A binder for this four-helix bundle protein from Acidobacteriota had to cover a helical surface of mixed character. Glycine, alanine and leucine offered nonpolar patches, but they lay among arginines, glutamates and histidines, whose polar groups are costly to take out of water without a partner.

The target sequence was: MIAKSLEDLQVFQQALEAADAVSAILDHSGFRQEPELRNQIAECRSRIPALISEGFGQKTDRHCAHYQYLARGSANEIRAHFAVACGKRCISVAERDDLSKRYVSIGKRLTRWIQHLERENRSRRG

The starting design was a 64-residue minibinder: MSEEEKRIEKLEKELKELGKEFDEDFEELYKLAKGNSEESGKELDRFSKRYSKKLRPVYKMMRE

In silico complex, binder last:
Amino acid sequence: MIAKSLEDLQVFQQALEAADAVSAILDHSGFRQEPELRNQIAECRSRIPALISEGFGQKTDRHCAHYQYLARGSANEIRAHFAVACGKRCISVAERDDLSKRYVSIGKRLTRWIQHLERENRSRRG
Amino acid sequence: MSEEEKRIEKLEKELKELGKEFDEDFEELYKLAKGNSEESGKELDRFSKRYSKKLRPVYKMMRE
């Protein structure tokens, strides 16, 4: 079924586009007072597409699912960081909401992918 | 089942539980923080650091 491959490409492309959007806000002067927070956001930005890609390359559906769980966890993590950054005035409310929405969408696609992988793994039992 | 497979199952369970905790706790904090206070910002900061601290060891173990 081709639809699964297209979804995989879509979530990876979404993660790359979201990473570009994050990069655009990391040079805001408000982060000068919050270098640790800036670094945490930058790390999550890079980690999410890396985990998606690495999971896609795994030999088994089970191992792929492990990476997608981690990618979803990192998408959650970066959303928490956006909320903190907004409260510290590093980014605007509009930027927070836009970035958070991007990673919510990524997380939902990862959840669907994980559910699929877990069904396929159970079907292959043995 | 190998010891590696048992460890991986435990990590899967931990990741699922962390996701549930995030969904339950963060969304409430996020709604409060959209209104803005320094106090909700501090609580979000504590949550974010705690979540990162729990997730990072799992990430390192799975990438070895």
């Amino acid at each position: 079924m081709i639809a699964k491959s297209l979804e995989d490409l879509q979530v990876f492309q979404q993660a790359l586009e979201a990473a570009d959007a994050v990069s655009a806000i990391l040079d805001h002067s408000g982060f000068r007072q919050e270098p640790e927070l800036r670094n945490q956001i930058a790390e999550c930005r890079s980690r999410i597409p890396a985990l998606i890609s690495e999971g896609f390359g795994q030999k088994t559906d089970r191992h792929c699912a492990h990476y997608q769980y981690l990618a979803r966890g990192s998408a959650n993590e970066i959303r928490a960081h956006f909320a903190v950054a907004c409260g510290k005035r590093c980014i605007s409310v509009a930027e927070r909401d836009d970035l958070s929405k991007r990673y919510v969408s990524i997380g939902k696609r990862l959840t669907r992918w994980i559910q699929h992988l877990e069904r396929e793994n159970r079907s292959r039992r043995g | 089942m190998s010891e590696e497979e048992k460890r991986i199952e435990k990590l899967e369970k931990e990741l699922k539980e962390l996701g549930k905790e995030f969904d339950e706790d963060f969304e409430e904090l996020y709604k409060l923080a959209k209104g803005n206070s320094e106090e909700s910002g501090k609580e979000l900061d504590r949550f974010s650091k705690r979540y990162s601290k729990k997730l990072r060891p799992v990430y390192k173990m799975m990438r070895e």

Its first helix ran from target Arg62 and His66 towards Arg96, laying binder Phe22 and Phe26 against the middle of the site. Its second helix returned past target Ala83, Glu77 and Leu70 to Glu54. A script chose the changes, applying each set to the current lead, initially the starting design. All structures and effects on binding described here were computed, and none was measured.

## Design 1: D45E/S52D/R63L

The predicted effect of D45E/S52D/R63L on binding was unfavorable, and the starting design was kept. On the binder's second helix, Ser52 had hydrogen-bonded to target Glu77, Arg63 had paired with target Glu54, and Asp45 had grazed target Val84. The variant could not be placed reliably. Putting a carboxylate beside Glu77 and removing the partner of Glu54 were both plausible costs, though neither was tested alone.

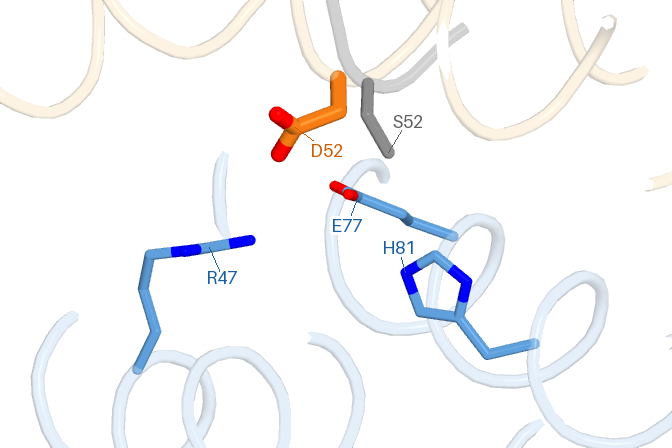
The S52D change, with the old side chain in gray, the new one in orange, and target Arg47, Glu77 and His81 in blue. In every panel, a dashed line is a polar contact in that particular model; the discussion ignores those that don't recur across predictions.

## Design 2: F22Y/F26M/Y30S

With F22Y/F26M/Y30S, the binder was expected to hold the target far more loosely, and the changes were dropped. These first-helix rings had covered target Asn76 (from Phe22), Arg79 and Ala80 (from Phe26), and Ala83 and Arg96 (from Tyr30, which also hydrogen-bonded to target Asp97). No dependable complex emerged, perhaps because altering the whole aromatic row disturbed too much packing.

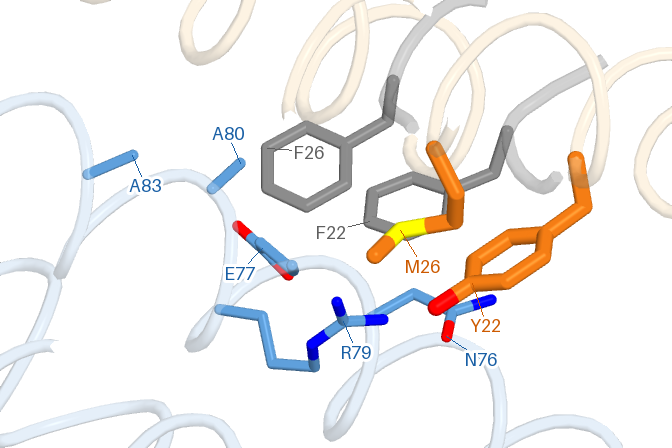
F22Y and F26M, laid onto the earlier design's pose, with target Asn76, Glu77, Arg79, Ala80 and Ala83.

## Design 3: E9D/F26Y/L44I

Against the current lead, E9D/F26Y/L44I ranked far lower for predicted binding and was discarded. Binder Glu9 had formed a salt bridge with target Arg62, Phe26 had lain on target Arg79 and Ala80, and Leu44 had met target Ala83. The new contacts were too uncertain to describe. This loss shared the replacement of Phe26 with the previous one, which suggested, without proving, a preference for an unmodified phenyl ring.

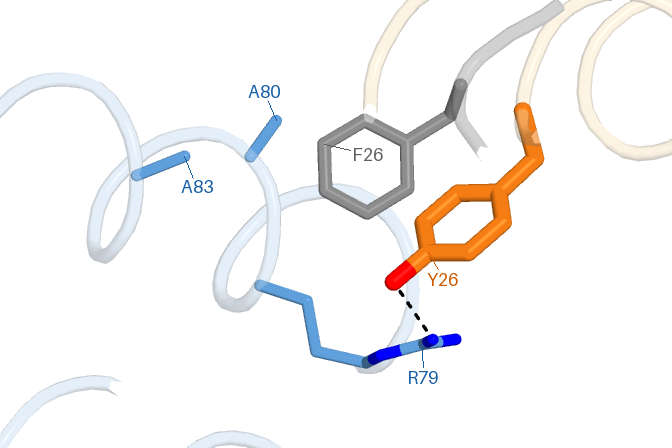
F26Y beside target Arg79, Ala80 and Ala83.

## Design 4: E12N

E12N had a strongly favorable computed effect on binding and gave a new lead. Glu12, on the binder's first helix, had paired with target Arg62 and hydrogen-bonded to His66. Asn12 kept the bond and packing with His66, bonded to the Arg62 backbone, and touched target Tyr69. The shorter, neutral amide can donate as well as accept hydrogen bonds, which probably suited this spot better than a charge. Elsewhere, the binder gained contacts with target His63 and Arg96, while its losses included the salt bridge from Lys16 to target Glu118 and the bond from Tyr51 to target Gly73.

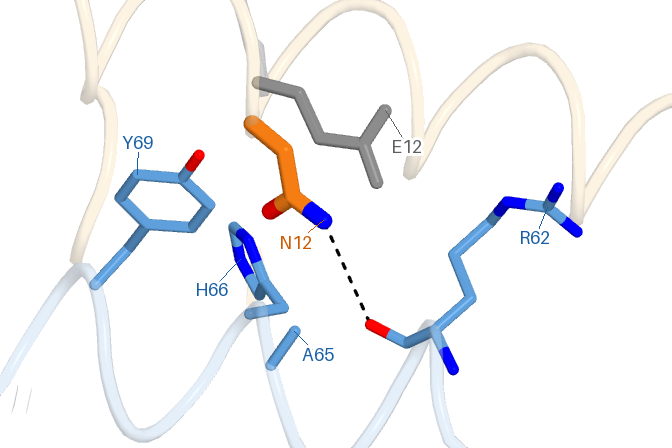
E12N among target Arg62, Ala65, His66 and Tyr69.

## Design 5: E5D/A33Q/Y59E

Once E5D/A33Q/Y59E was introduced, the binder was predicted to bind more tightly, and all three changes were carried forward. On its first helix, Asp5 formed a salt bridge with target Arg62, which Glu5 had hardly reached. Gln33 hydrogen-bonded to target Arg96 and the Ala83 backbone, where alanine had made no lasting contact. On the second helix, Glu59 exchanged the tyrosine's hydrogen bond to target Ser74 for a salt bridge with Arg47, still resting on Leu70. Each change supplied a target arginine with a polar partner, a likely benefit whose shares could not be separated.

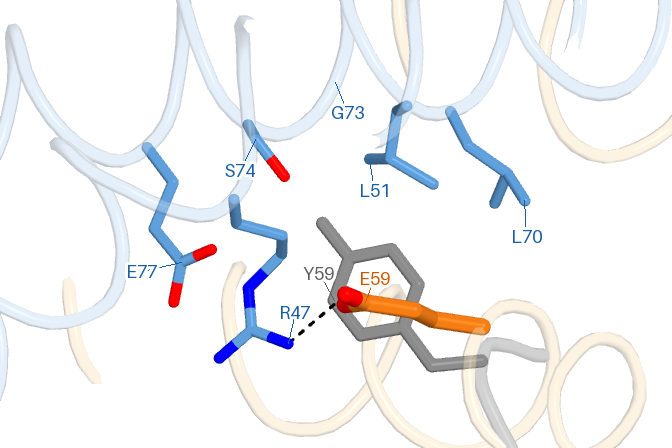
Y59E with target Arg47, Leu51, Leu70, Gly73, Ser74 and Glu77.

## Design 6: D45E

D45E ranked about level with the current lead for predicted binding and was not retained. The longer side chain turned the binder's glancing contact with target Val84 into packing and reached target Lys88 to form a salt bridge. An exposed ion pair may barely repay the hydration and flexibility it costs.

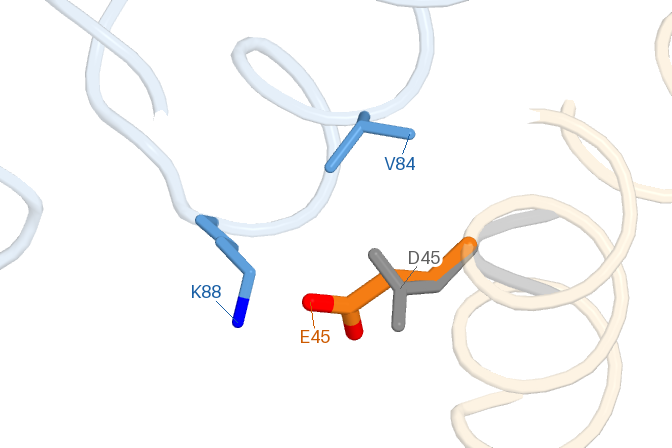
D45E near target Val84 and Lys88.

## Design 7: E9L/D45S

The modelled effect of E9L/D45S on binding was negligible, so the current lead stood. Binder Leu9 settled against target Arg62, which Glu9 by then only brushed, but binder Asp5 lost its packing on that arginine. One contact may simply have replaced the other. Binder Ser45, like the aspartate before it, stayed at the margin of target Val84.

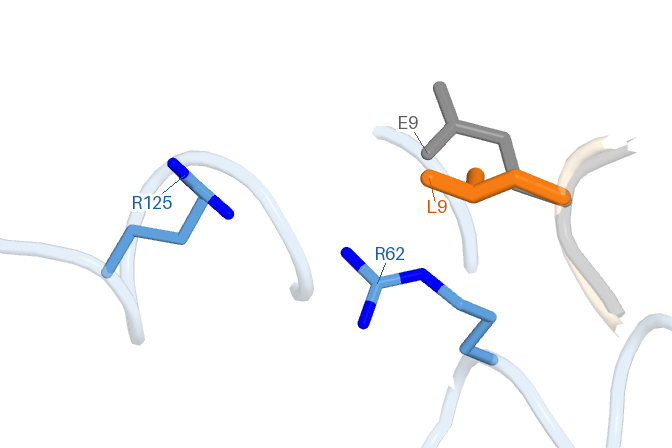
E9L with target Arg62 and Arg125.

## Design 8: K34D/Y51F

Carrying K34D/Y51F, the binder was computed to bind more tightly and became the current lead. Lys34, late in its first helix, had lacked a steady partner, whereas Asp34 formed a salt bridge with target Arg96. On the second helix, Phe51 lost the tyrosine's hydrogen bond to the target Gly73 backbone but still covered Gly73, Asn76 and Glu77. The hydroxyl thus appeared dispensable. Either the charge reversal or the less polar ring could have produced the gain.

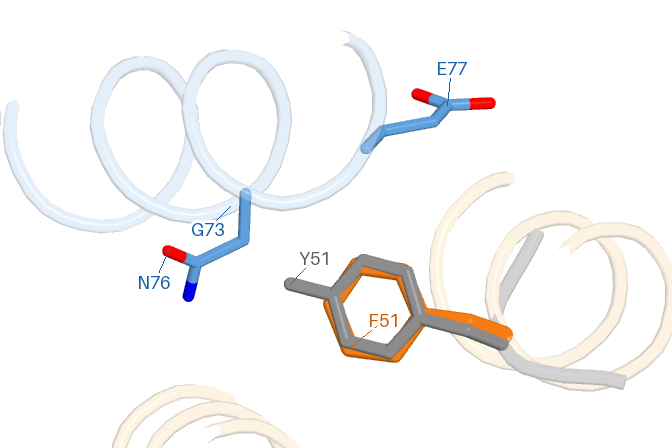
Y51F against target Gly73, Asn76 and Glu77.

## Design 9: E4K/Q33N/S48L

Compared with the current lead, E4K/Q33N/S48L ranked far lower for modelled binding and was rejected. Binder Lys4 still touched target His63 but lost the glutamate's hydrogen bond, while Asn33 preserved bonds to target Ala83 and Arg96. Binder Leu48 replaced the serine's bond to target His81 with packing on Ala80 and His81, and binder Phe22 lost contact with Ala80. Leucine may have crowded the middle of the interface, although the other changes could also have contributed.

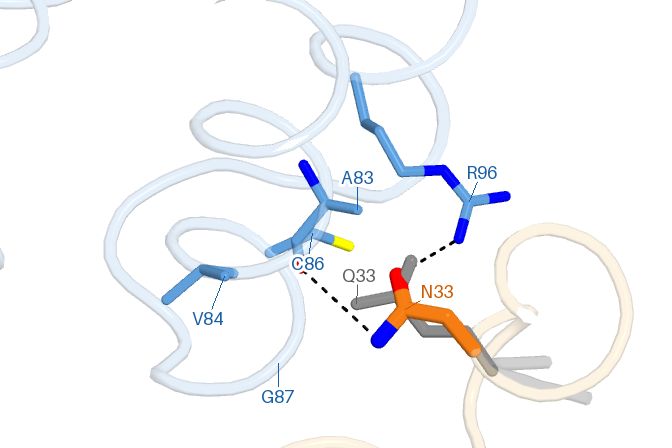
Q33N with target Ala83, Val84, Cys86, Gly87 and Arg96.

## Design 10: S48A

S48A had essentially no predicted effect on binding and was set aside. Binder Ala48 gave up the hydrogen bond to target His81 and only skimmed Ala80, His81 and Val84. That bond therefore seemed to matter little, and any harm from leucine in the previous design more probably came from its bulk.

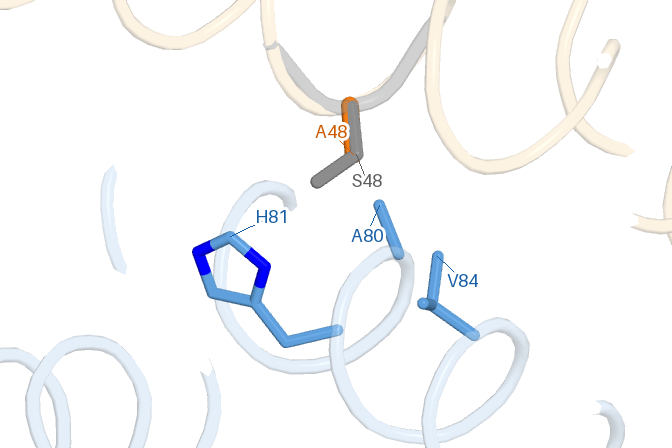
S48A beside target Ala80, His81 and Val84.

## Design 11: S40A/D45E

With S40A/D45E, the binder was expected to bind much as before, and neither change was kept. Position 40 on its second helix made no persistent target contact as serine or alanine. Glu45 again reached target Val84 and paired with Lys88, reinforcing the impression that this salt bridge added little.

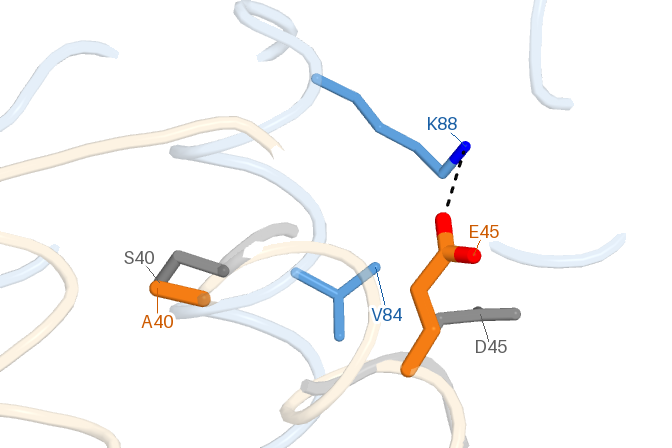
D45E and S40A, shown with target Val84 and Lys88.

## Design 12: Y30V/E38P/D45E

Y30V/E38P/D45E ranked above the current lead for predicted binding and replaced it. Binder Tyr30 had lain on target Arg96 and Ser100 and hydrogen-bonded to Asp97, whereas Val30 scarcely touched Ala83 and Arg96. Position 38, in the binder's loop, had no steady target contact before or after, and Glu45 paired with target Lys88. The contacts did not explain the gain. Since D45E had twice been neutral, a stiffer loop or less bulk near Arg96 seemed likelier causes, but neither was isolated.

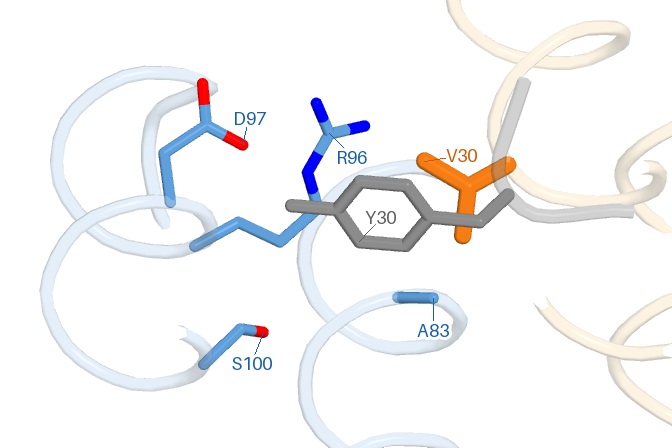
Y30V with target Ala83, Arg96, Asp97 and Ser100.

## Design 13: S48A/K60E

The computed effect of S48A/K60E on binding was neutral, leaving the current lead in place. Alanine again removed the binder's hydrogen bond to target His81 at no evident cost. The charge reversal at position 60, further along the second helix, involved a side chain that engaged the target in neither form.

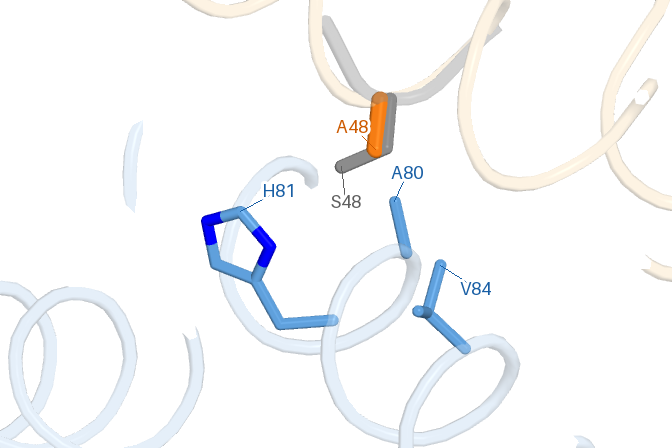
S48A with target Ala80, His81 and Val84.

## Design 14: E14R/R46E

After E14R/R46E, the binder was predicted to hold the target about as firmly as before, and the pair was not adopted. These opposite charge reversals, one on each binder helix, preserved the net charge. Neither position contacted the target consistently before or after, which probably accounted for the result.

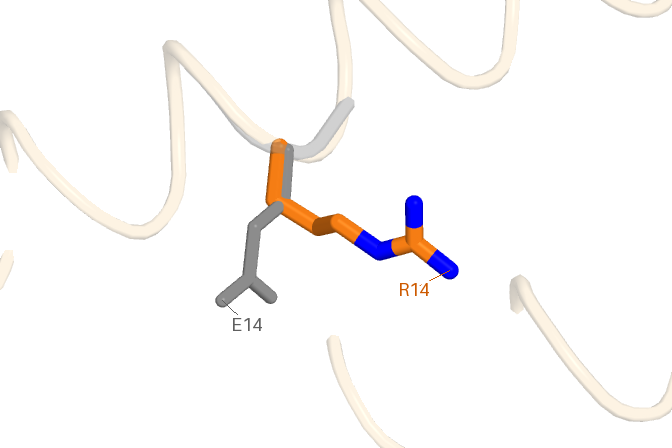
E14R, with no target residue close enough to be drawn.

## Design 15: S40A

Set against the current lead, S40A ranked about equally for computed binding and was not carried forward. Alanine generally favors helices more than serine does, but neither residue at binder position 40 engaged the target, and any stabilization did not show in the outcome.

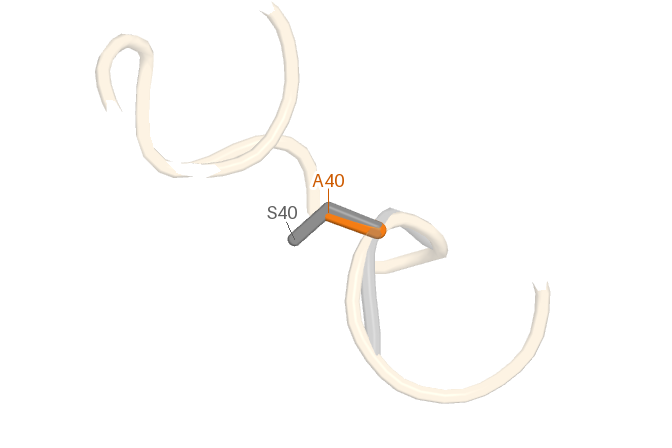
S40A, with no target residue within drawing distance.

## Design 16: D5N/K16R

D5N/K16R made no appreciable difference to predicted binding, and the current lead remained. On the binder's first helix, Asn5 replaced the salt bridge to target Arg62 with a hydrogen bond. Arg16 kept the lysine's packing on target Tyr69, added a hydrogen bond to it, and paired with target Glu118. A loss and a gain may have cancelled, or both may have been small.

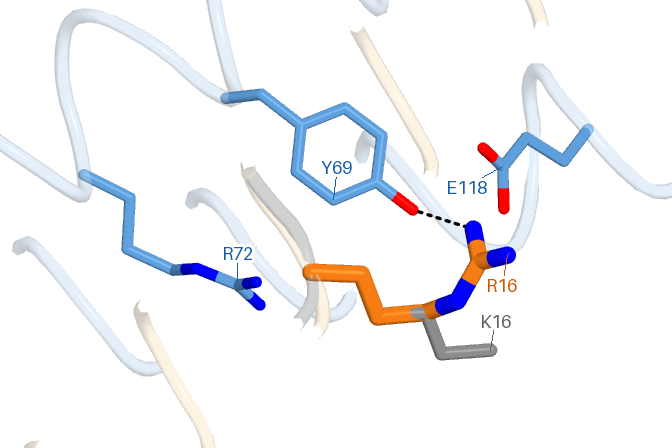
K16R near target Tyr69, Arg72 and Glu118.

## Design 17: E3K/E43L/R46E

With E3K/E43L/R46E in place, the binder was modelled as binding much as before, and the changes were left out. Position 3 on its first helix and positions 43 and 46 on its second had no stable target partners in either design. Charge and polarity there appeared to have little influence on the interface.

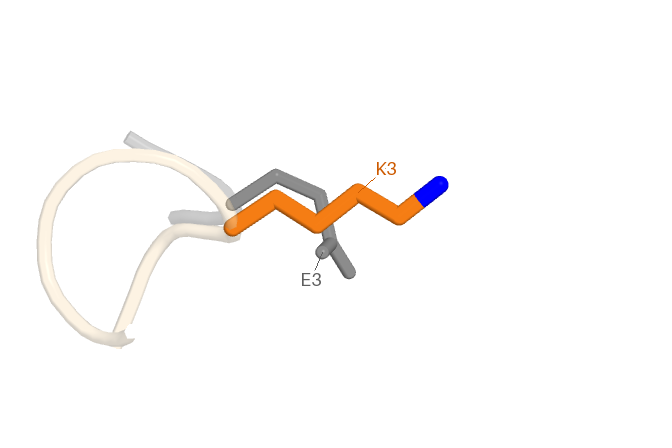
E3K, with no target residue near enough to show.

## Design 18: E14R/F51H/R63K

E14R/F51H/R63K ranked alongside the current lead for predicted binding and did not displace it. Binder His51 kept the phenylalanine's contacts with target Asn76 and Glu77 and hydrogen-bonded to the Gly73 backbone. Binder Lys63 lost the arginine's salt bridge to target Glu54, while position 14 stayed out of contact. Unless opposing effects cancelled, position 51 tolerated a polar ring and the Glu54 pairing was dispensable.

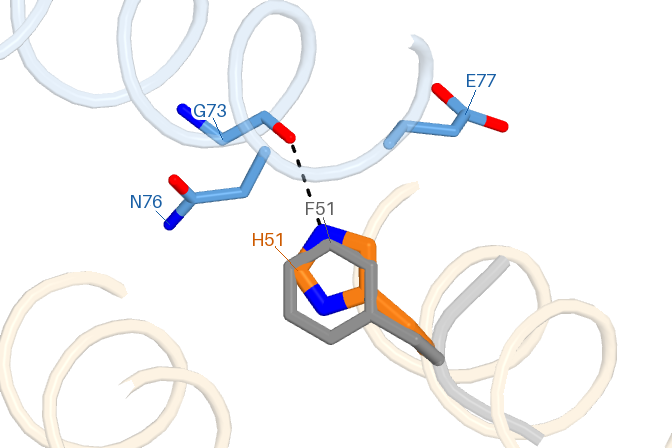
F51H against target Gly73, Asn76 and Glu77.

## The resulting binder

Design 12 was the best overall and ranked far above the start for predicted binding. It carried E5D/E12N/Y30V/A33Q/K34D/E38P/D45E/Y51F/Y59E, and its interface was modelled with confidence.

Its sequence was: MSEEDKRIEKLNKELKELGKEFDEDFEELVKLQDGNSPESGKELERFSKRFSKKLRPVEKMMRE

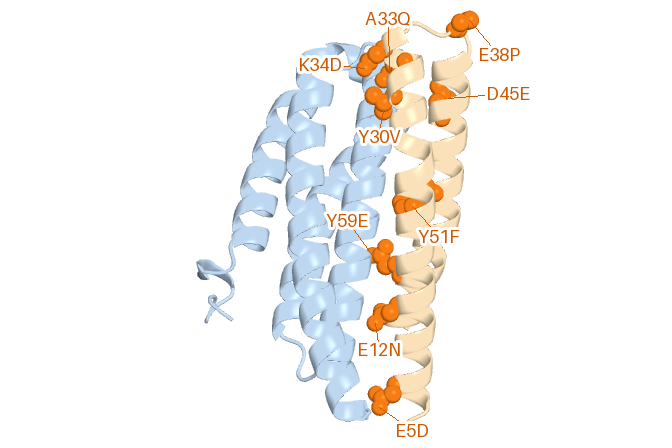
The final complex, with the target in pale blue, the binder in pale orange, and side chains that differ from the start as orange spheres.

The predictions favored a nonpolar center surrounded by partners for the target's polar groups. Binder Phe22, Phe26 and a ring at position 51 covered the target from Gly73 to Ala83, supported by binder Leu15, Leu44 and Leu55. The clearest single preference was for a short neutral amide, asparagine, at binder position 12 beside target His66. Partners for the target's arginines were favored within combined changes: Asp5 for Arg62, Gln33 and Asp34 for Arg96, and Glu59 for Arg47. Binder Val30 and Pro38 likewise arrived in a favored combination, whereas a salt bridge to target Lys88 and changes to helical positions out of contact offered little.

The changes to avoid were less certain, because each came with others. The predictions favored leaving binder Phe22 and Phe26 intact, keeping an acid out of position 52 opposite target Glu77, and holding position 48 to a small residue, serine or alanine, where it faced target Ala80 and His81.